Engineer: We have a 90-residue minibinder against L-rhamnose mutarotase from Bacteroidota.

Target: MNYRAFRMKLKPGCIVEYKKRHDAIWAELENQFKAQGIYKYVILIDEETHTLFAYQETEPTTAIYPQDMGLMQKWWDYMADLMEVHPNNKPIVVPLKEMYCMKQIF

Starting binder: MKKELTPEEYAELGLRLLAKELGLEPPKKEEIDYEEIINDPIALIDDGKNSIMAHKGKDEDGNMVIALYDKNGKEIKKFTSLEEIEKYLQ

Predicted complex (target, then binder):
Amino acid sequence: MNYRAFRMKLKPGCIVEYKKRHDAIWAELENQFKAQGIYKYVILIDEETHTLFAYQETEPTTAIYPQDMGLMQKWWDYMADLMEVHPNNKPIVVPLKEMYCMKQIF
Amino acid sequence: MKKELTPEEYAELGLRLLAKELGLEPPKKEEIDYEEIINDPIALIDDGKNSIMAHKGKDEDGNMVIALYDKNGKEIKKFTSLEEIEKYLQ
């Protein structure tokens, strides 16, 4: 199983709105995530530090690049007022390093 | 002779392509955070004046694909083989 984990930073006062926008996430964007082989995607928050933690599991044999980077860019533009971003509105991400992984028992 | 790339080498291609597209020198190896570039499929150069991205991925057959995008997510170049990339970086 391939996974990707990273952290991002939310601006103060934006927790409720961040969740609200994701609760109404665009169906087309979710379909694009699924087409990329992402079958689990969880975003968690540490409210004290305003740190977002993202975790994605992907199928190792079906990962393809997004066919519609314009759609992803529109989402970044839409969300940029809530979080720390690069000048082009891509969220600033910091990858997390694996410190422990218990072996799967399949 | 050497057709298979390490994850580090593959991720570096994204940075080299971005630098070439902007007419910049690629970063020196000692300045590269390999953990970052291996774990993020999208490499970015954005210095406030220039904004360009490289998405490192695979097609349906598992072949290497690197596509370059402008700040609006519009594809500006696509490379579907190491040979194409090497020719462009030459």
């Amino acid at each position: 199983m391939n996974y990707r984990a990273f952290r991002m930073k939310l601006k103060p006062g934006c927790i409720v709105e961040y969740k609200k926008r994701h609760d109404a996430i665009w169906a087309e964007l979710e379909n694009q995530f699924k087409a990329q082989g992402i079958y689990k995607y969880v975003i968690l928050i540490d409210e004290e530090t305003h740190t977002l933690f993202a975790y994605q599991e992907t199928e190792p044999t079906t990962a393809i690049y997004p066919q519609d980077m314009g759609l992803m860019q529109k989402w970044w533009d839409y969300m940029a007022d809530l979080m720390e971003v690069h000048p082009n509105n891509k969220p600033i991400v910091v990858p997390l390093k694996e410190m422990y992984c218990m072996k799967q028992i399949f | 002779m050497k057709k298979e790339l390490t994850p580090e080498e593959y991720a570096e291609l994204g940075l080299r392509l971005l630098a070439k597209e902007l007419g910049l020198e690629p970063p020196k190896k000692e300045e590269i955070d390999y953990e970052e570039i291996i774990n993020d499929p999208i490499a970015l150069i954005d210095d406030g004046k220039n904004s360009i991205m490289a998405h490192k991925g695979k097609d349906e057959d598992g072949n290497m694909v690197i596509a370059l995008y402008d700040k609006n997510g519009k594809e500006i170049k696509k490379f579907t083989s190491l040979e194409e990339i090497e020719k462009y970086l030459q």

How does it sit?

Analyst: The structures and all effects on binding come from computation, with nothing measured. The binder's second helix lies against target R4, K90, P95 and K97. Its strands meet target Y65, P66, M69, W76 and the loop from H86 to K90. This design is our initial reference.

Engineer: What about E35D with D40I, both in that helix?

Analyst: E35 rests on target K97, and D40 forms salt bridges with target R4 and K90. The pair is expected to hurt badly, and no reliable pose emerges. Isoleucine cannot pair with those positive charges, a plausible cause, though E35D could contribute.

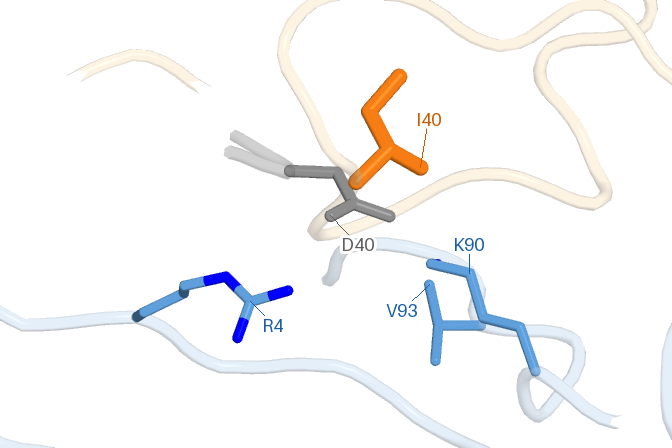
D40I is overlaid on the earlier pose near target R4, K90 and V93, with the old side chain gray, the new one orange and target residues blue. Each close-up shows one of several predicted models, with close polar atoms joined by dashes; the description keeps to bonds found in a majority of the models.

Engineer: And the loop changes P41G and E75R?

Analyst: P41 leans on target R4, while E75 grazes target Y65. Predicted binding is greatly improved, making this the reference. G41 has no steady contact, and R75 still only grazes. However, binder E36 gains hydrogen bonds to target H86 and the V93 backbone, and E35 packs on target P95 instead of K97. Binder D40 loses its bridge to target R4, and I42 its contact with target W76. Flexible glycine may let the helix resettle, but neither change is isolated.

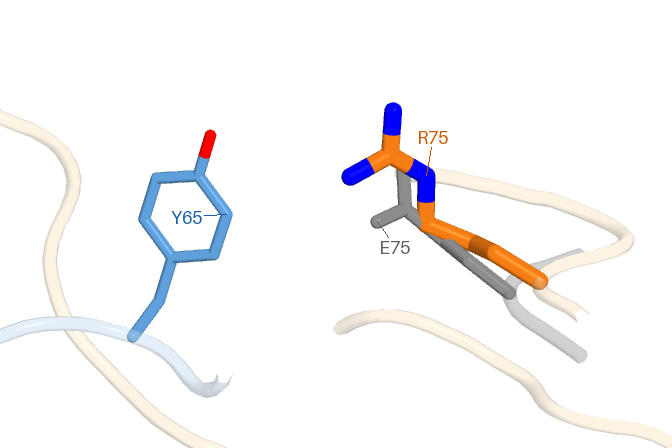
E75R is shown beside target Y65.

Engineer: What happens with M53L and H55Y in the second strand?

Analyst: M53 packs against target W76, and H55 against target P66. Together they are predicted to be very harmful, leaving the placement uncertain. Branched leucine may fit the tryptophan less well than flexible methionine, or tyrosine may be too long.

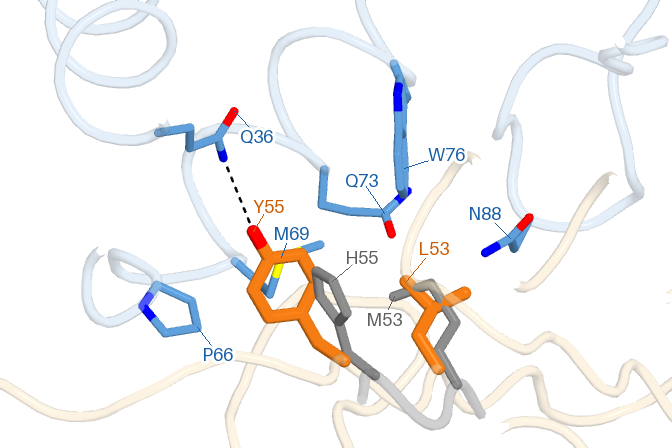
H55Y and M53L appear with target P66, M69, Q73 and W76.

Engineer: Suppose M53Q comes with K58Y?

Analyst: M53 sits on target W76, and K58 shares a backbone hydrogen bond with target Y65. Predicted binding is sharply reduced, with no dependable pose. Glutamine puts a polar amide where a greasy side chain met the ring, which may be costly, though K58Y could also matter.

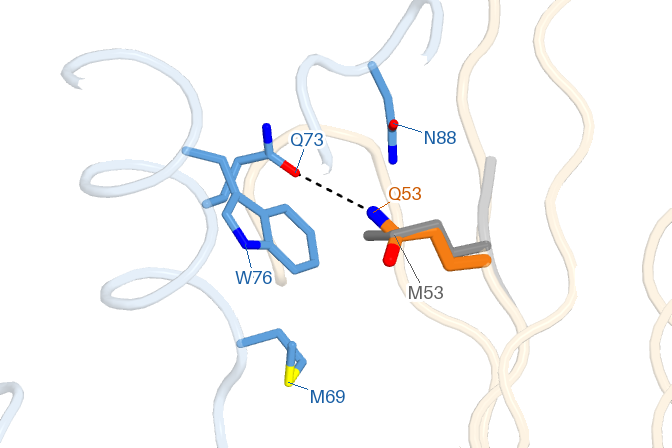
M53Q is shown near target M69, Q73, W76 and N88.

Engineer: How about N39W and H55I?

Analyst: N39, in the helix, touches target P95, and H55 touches target P66. This variant is predicted to diminish binding severely, and its position is unresolved. Tryptophan could crowd the helix contact, while isoleucine gives up histidine's flat, polar ring.

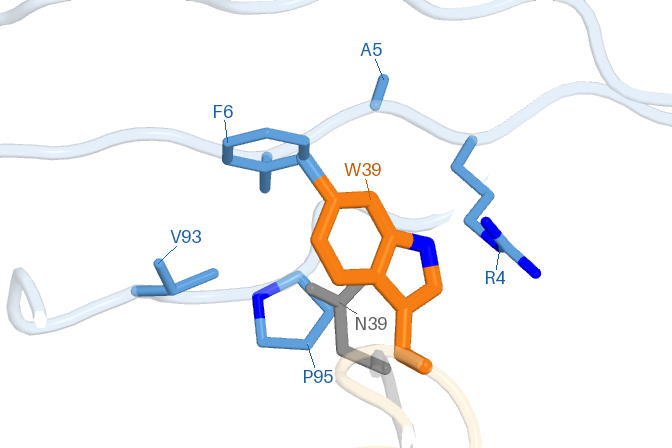
N39W appears among target R4, F6, V93 and P95.

Engineer: What do D40Y and K71Q do?

Analyst: D40 pairs with target K90, while K71, in a loop, brushes target Q73. They are expected to hurt a great deal, and the binder finds no convincing placement. Both replacements of D40 remove its charge, which suggests the salt bridge matters, although each has a companion change.

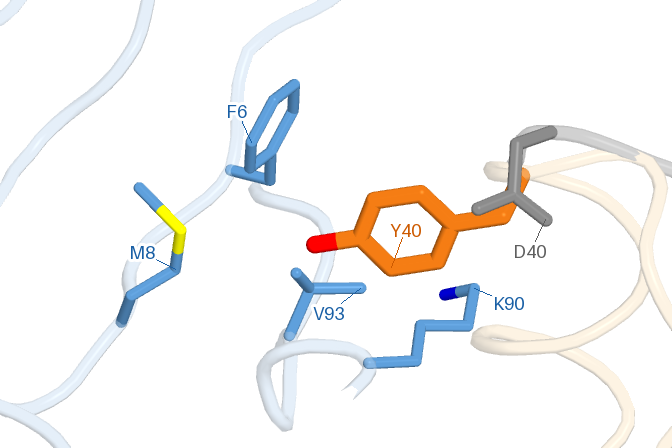
D40Y is overlaid on the earlier pose near target F6, M8, K90 and V93.

Engineer: And N39M with S51Q?

Analyst: N39 lies against target P95, and S51, in the second strand, hardly reaches target N88. Predicted binding is reduced. Yet M39 packs on target F6, V93 and P95, with a backbone hydrogen bond to R4. Q51 packs on target N88, and binder E36 gains a salt bridge to target K90. These added contacts do not explain the decline.

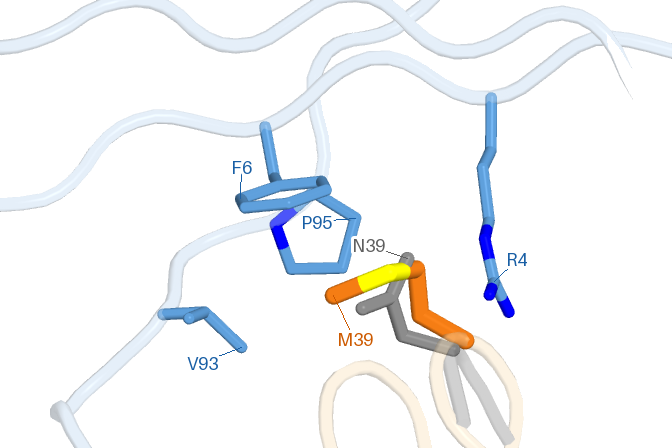
N39M is shown with target R4, F6, V93 and P95.

Engineer: What about K58E and K78R?

Analyst: K58 bonds to target Y65 through the backbone, and K78, in the fourth strand, skims the same tyrosine. The combination is predicted to be highly harmful, yielding no trustworthy pose. Glutamate could keep a backbone bond, so the charge reversal or the bulkier arginine may be responsible.

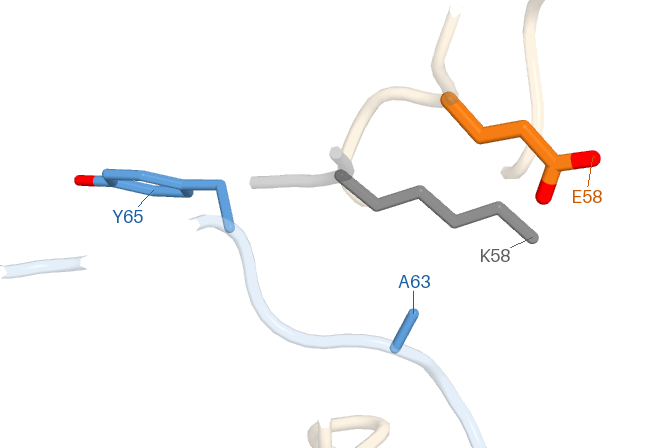
K58E is overlaid on the earlier pose beside target A63 and Y65.

Engineer: How does D33N with M53W fare?

Analyst: D33, in a loop, has no lasting target contact, while M53 meets target W76. Predicted binding is heavily reduced, and no clear pose forms. Branched, polar and bulky replacements for M53 have all fared poorly, so a slender, flexible, nonpolar chain may suit this spot.

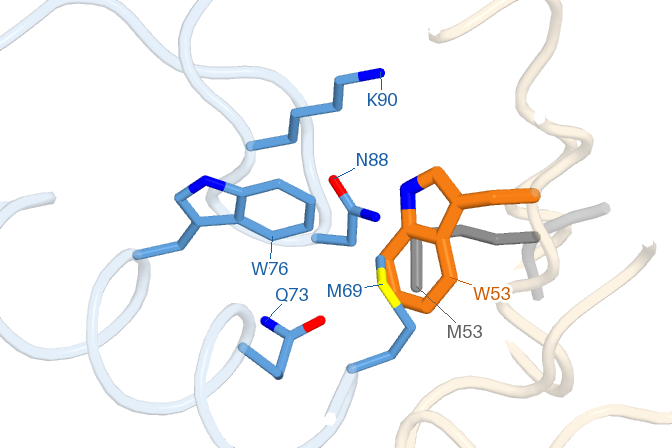
M53W appears near target M69, Q73, W76 and K90.

Engineer: Take D46Y with K71Q.

Analyst: D46, in the first strand, rests on target P87, and K71 lightly touches target Q73. This is expected to hurt substantially, with the binder's location left in doubt. A large ring may not fit beside that target loop, but K71Q was also in an earlier poor variant.

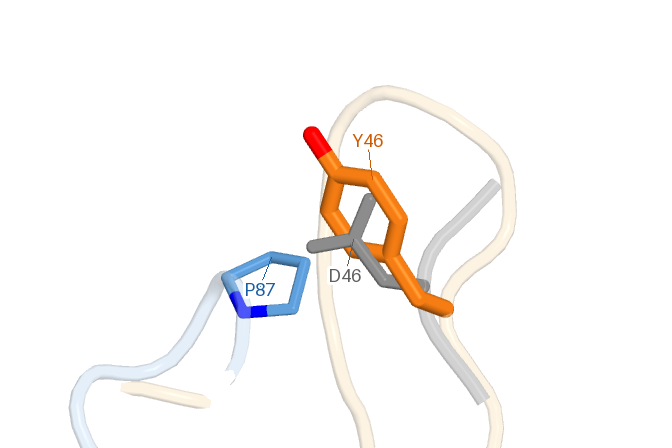
D46Y is shown beside target P87.

Engineer: What of H55Y with Y69E?

Analyst: H55 contacts target P66. Binder Y69, in the third strand, hydrogen-bonds to that proline's backbone and packs on target M69. The changes are predicted to diminish binding greatly, and no firm pose results. Glutamate offers neither tyrosine's ring nor its hydroxyl donor, though H55Y clouds the attribution.

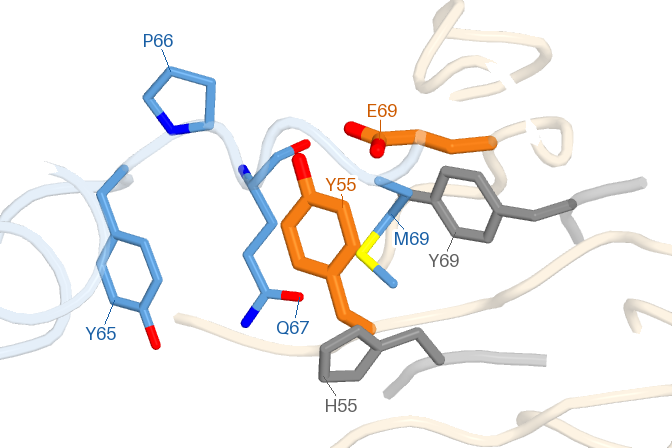
H55Y and Y69E appear with target Y65, P66, Q67 and M69.

Engineer: And H55Y alongside D46N?

Analyst: H55 and D46 lie on target P66 and P87, respectively. Predicted binding is again much reduced, without a credible pose. H55Y fares poorly with every partner, suggesting that histidine fits better here. Asparagine keeps aspartate's size, so any harm from D46N would more likely reflect charge or hydrogen bonding.

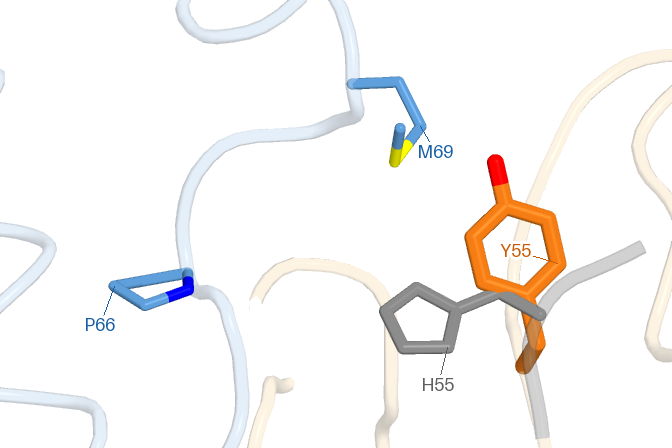
H55Y is shown near target P66 and M69.

Engineer: What happens with E36T and K78M?

Analyst: E36 hydrogen-bonds to target H86 and the V93 backbone, and also packs on V93. K78 just brushes target Y65. The variant is predicted to be severely harmful, with no settled placement. Threonine is probably too short to make both bonds, though the lysine may matter too.

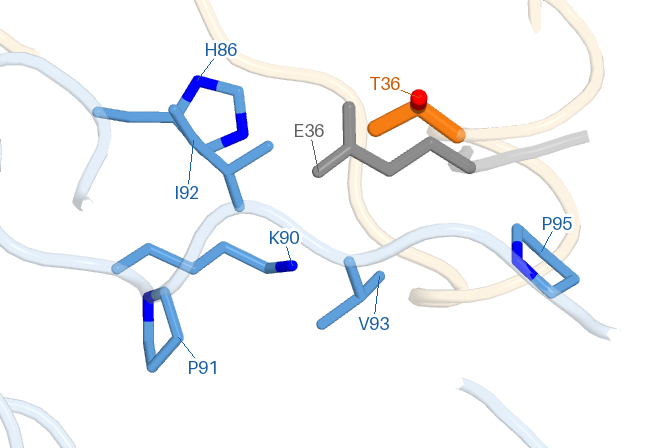
E36T is overlaid on the earlier pose near target H86, K90, V93 and P95.

Engineer: And E36A with N39K?

Analyst: E36 links target H86 and V93, while N39 rests on target P95. These are expected to hurt considerably, and the pose is again uncertain. Alanine has no side-chain hydrogen bonds to offer, and lysine brings positive charge near target R4. Either could account for it.

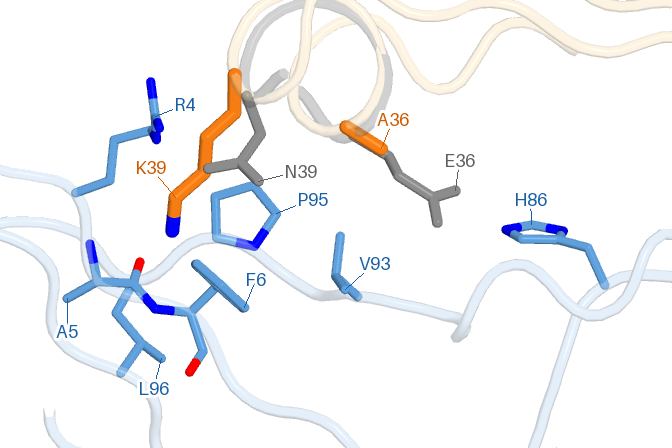
E36A and N39K are overlaid on the earlier pose near target R4, H86, V93 and P95.

Engineer: What about E35D with R75E?

Analyst: E35 packs on target P95 and, in this comparison, forms a salt bridge with target K97. R75 grazes target Y65. The pair is predicted to boost binding greatly and becomes the reference. D35 keeps the P95 contact without the bridge. The restored E75 packs on target Y65 and hydrogen-bonds to it. Binder H55 gains packing on target A63, while K58 packs on target T62 and adds a backbone bond to A63. A closer fit along that target loop may explain the gain. Evidently E35D can be tolerated, pointing toward D40I in their earlier pairing, although the backgrounds differ.

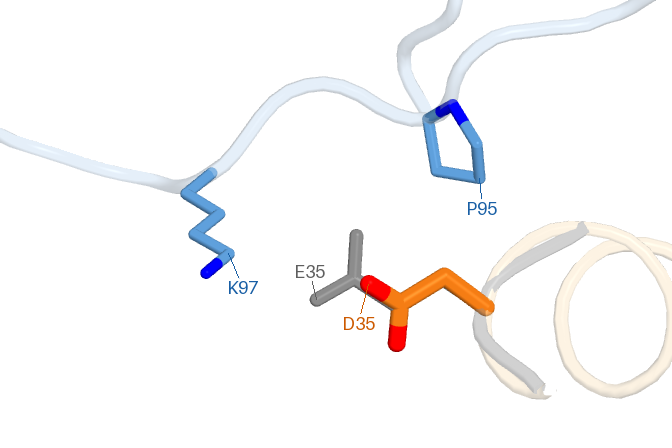
E35D is shown with target P95 and K97.

Engineer: And D35E with K58W?

Analyst: D35 touches target P95. K58 packs on target T62 and makes backbone bonds with target A63 and Y65. These changes are predicted to diminish binding. E35 still meets P95, but W58 keeps only the Y65 bond. Binder H55 loses target A63 and E75 loses its packing on target Y65, although M53 gains target M69. The bulky ring may loosen the fit along this loop, but D35E is not ruled out.

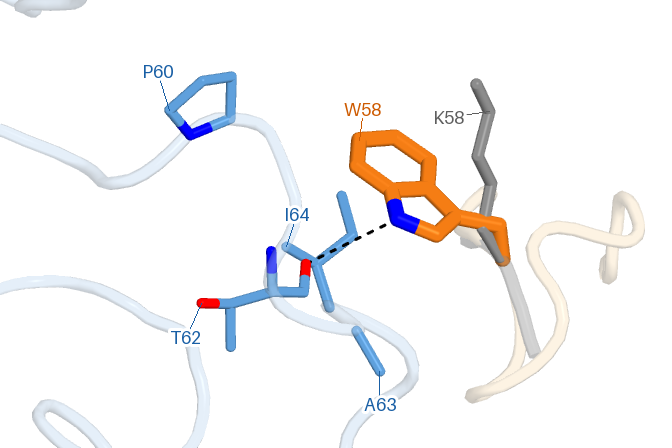
K58W appears near target P60, T62, A63 and I64.

Engineer: Which design comes out best overall?

Analyst: The one carrying E35D and P41G, with position 75 back to glutamate. Its modelled interface is confident, and predicted binding is greatly improved over the start.

Final binder: MKKELTPEEYAELGLRLLAKELGLEPPKKEEIDYDEIINDGIALIDDGKNSIMAHKGKDEDGNMVIALYDKNGKEIKKFTSLEEIEKYLQ

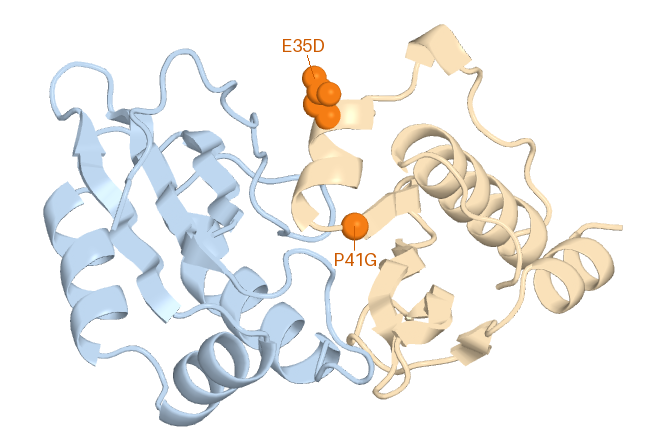
The final complex shows the target in pale blue and the binder in pale orange, with side chains that differ from the start as orange spheres.

Engineer: So what does this target want from a binder?

Analyst: Since changes came in pairs, individual preferences are inferences. Around the binder's helix, the predictions favor aspartate at 35 and asparagine at 39 against target P95, glutamate at 36 reaching target H86 and V93, and aspartate at 40 pairing with target K90, followed by glycine at 41.

On the sheet, they favor flexible, nonpolar M53 against target W76, alongside I42. Small, acidic D46 meets target P87 and N88, and aromatic Y69 covers target M69. Binder H55, K58, E75 and K78 follow the target loop from T62 to Q67, with E75 hydrogen-bonding to target Y65.

They disfavor removing the acids at binder 36, 40 and 46, and putting large aromatics at 39, 53, 55 or 58. Extra contacts alone do not ensure better predicted binding.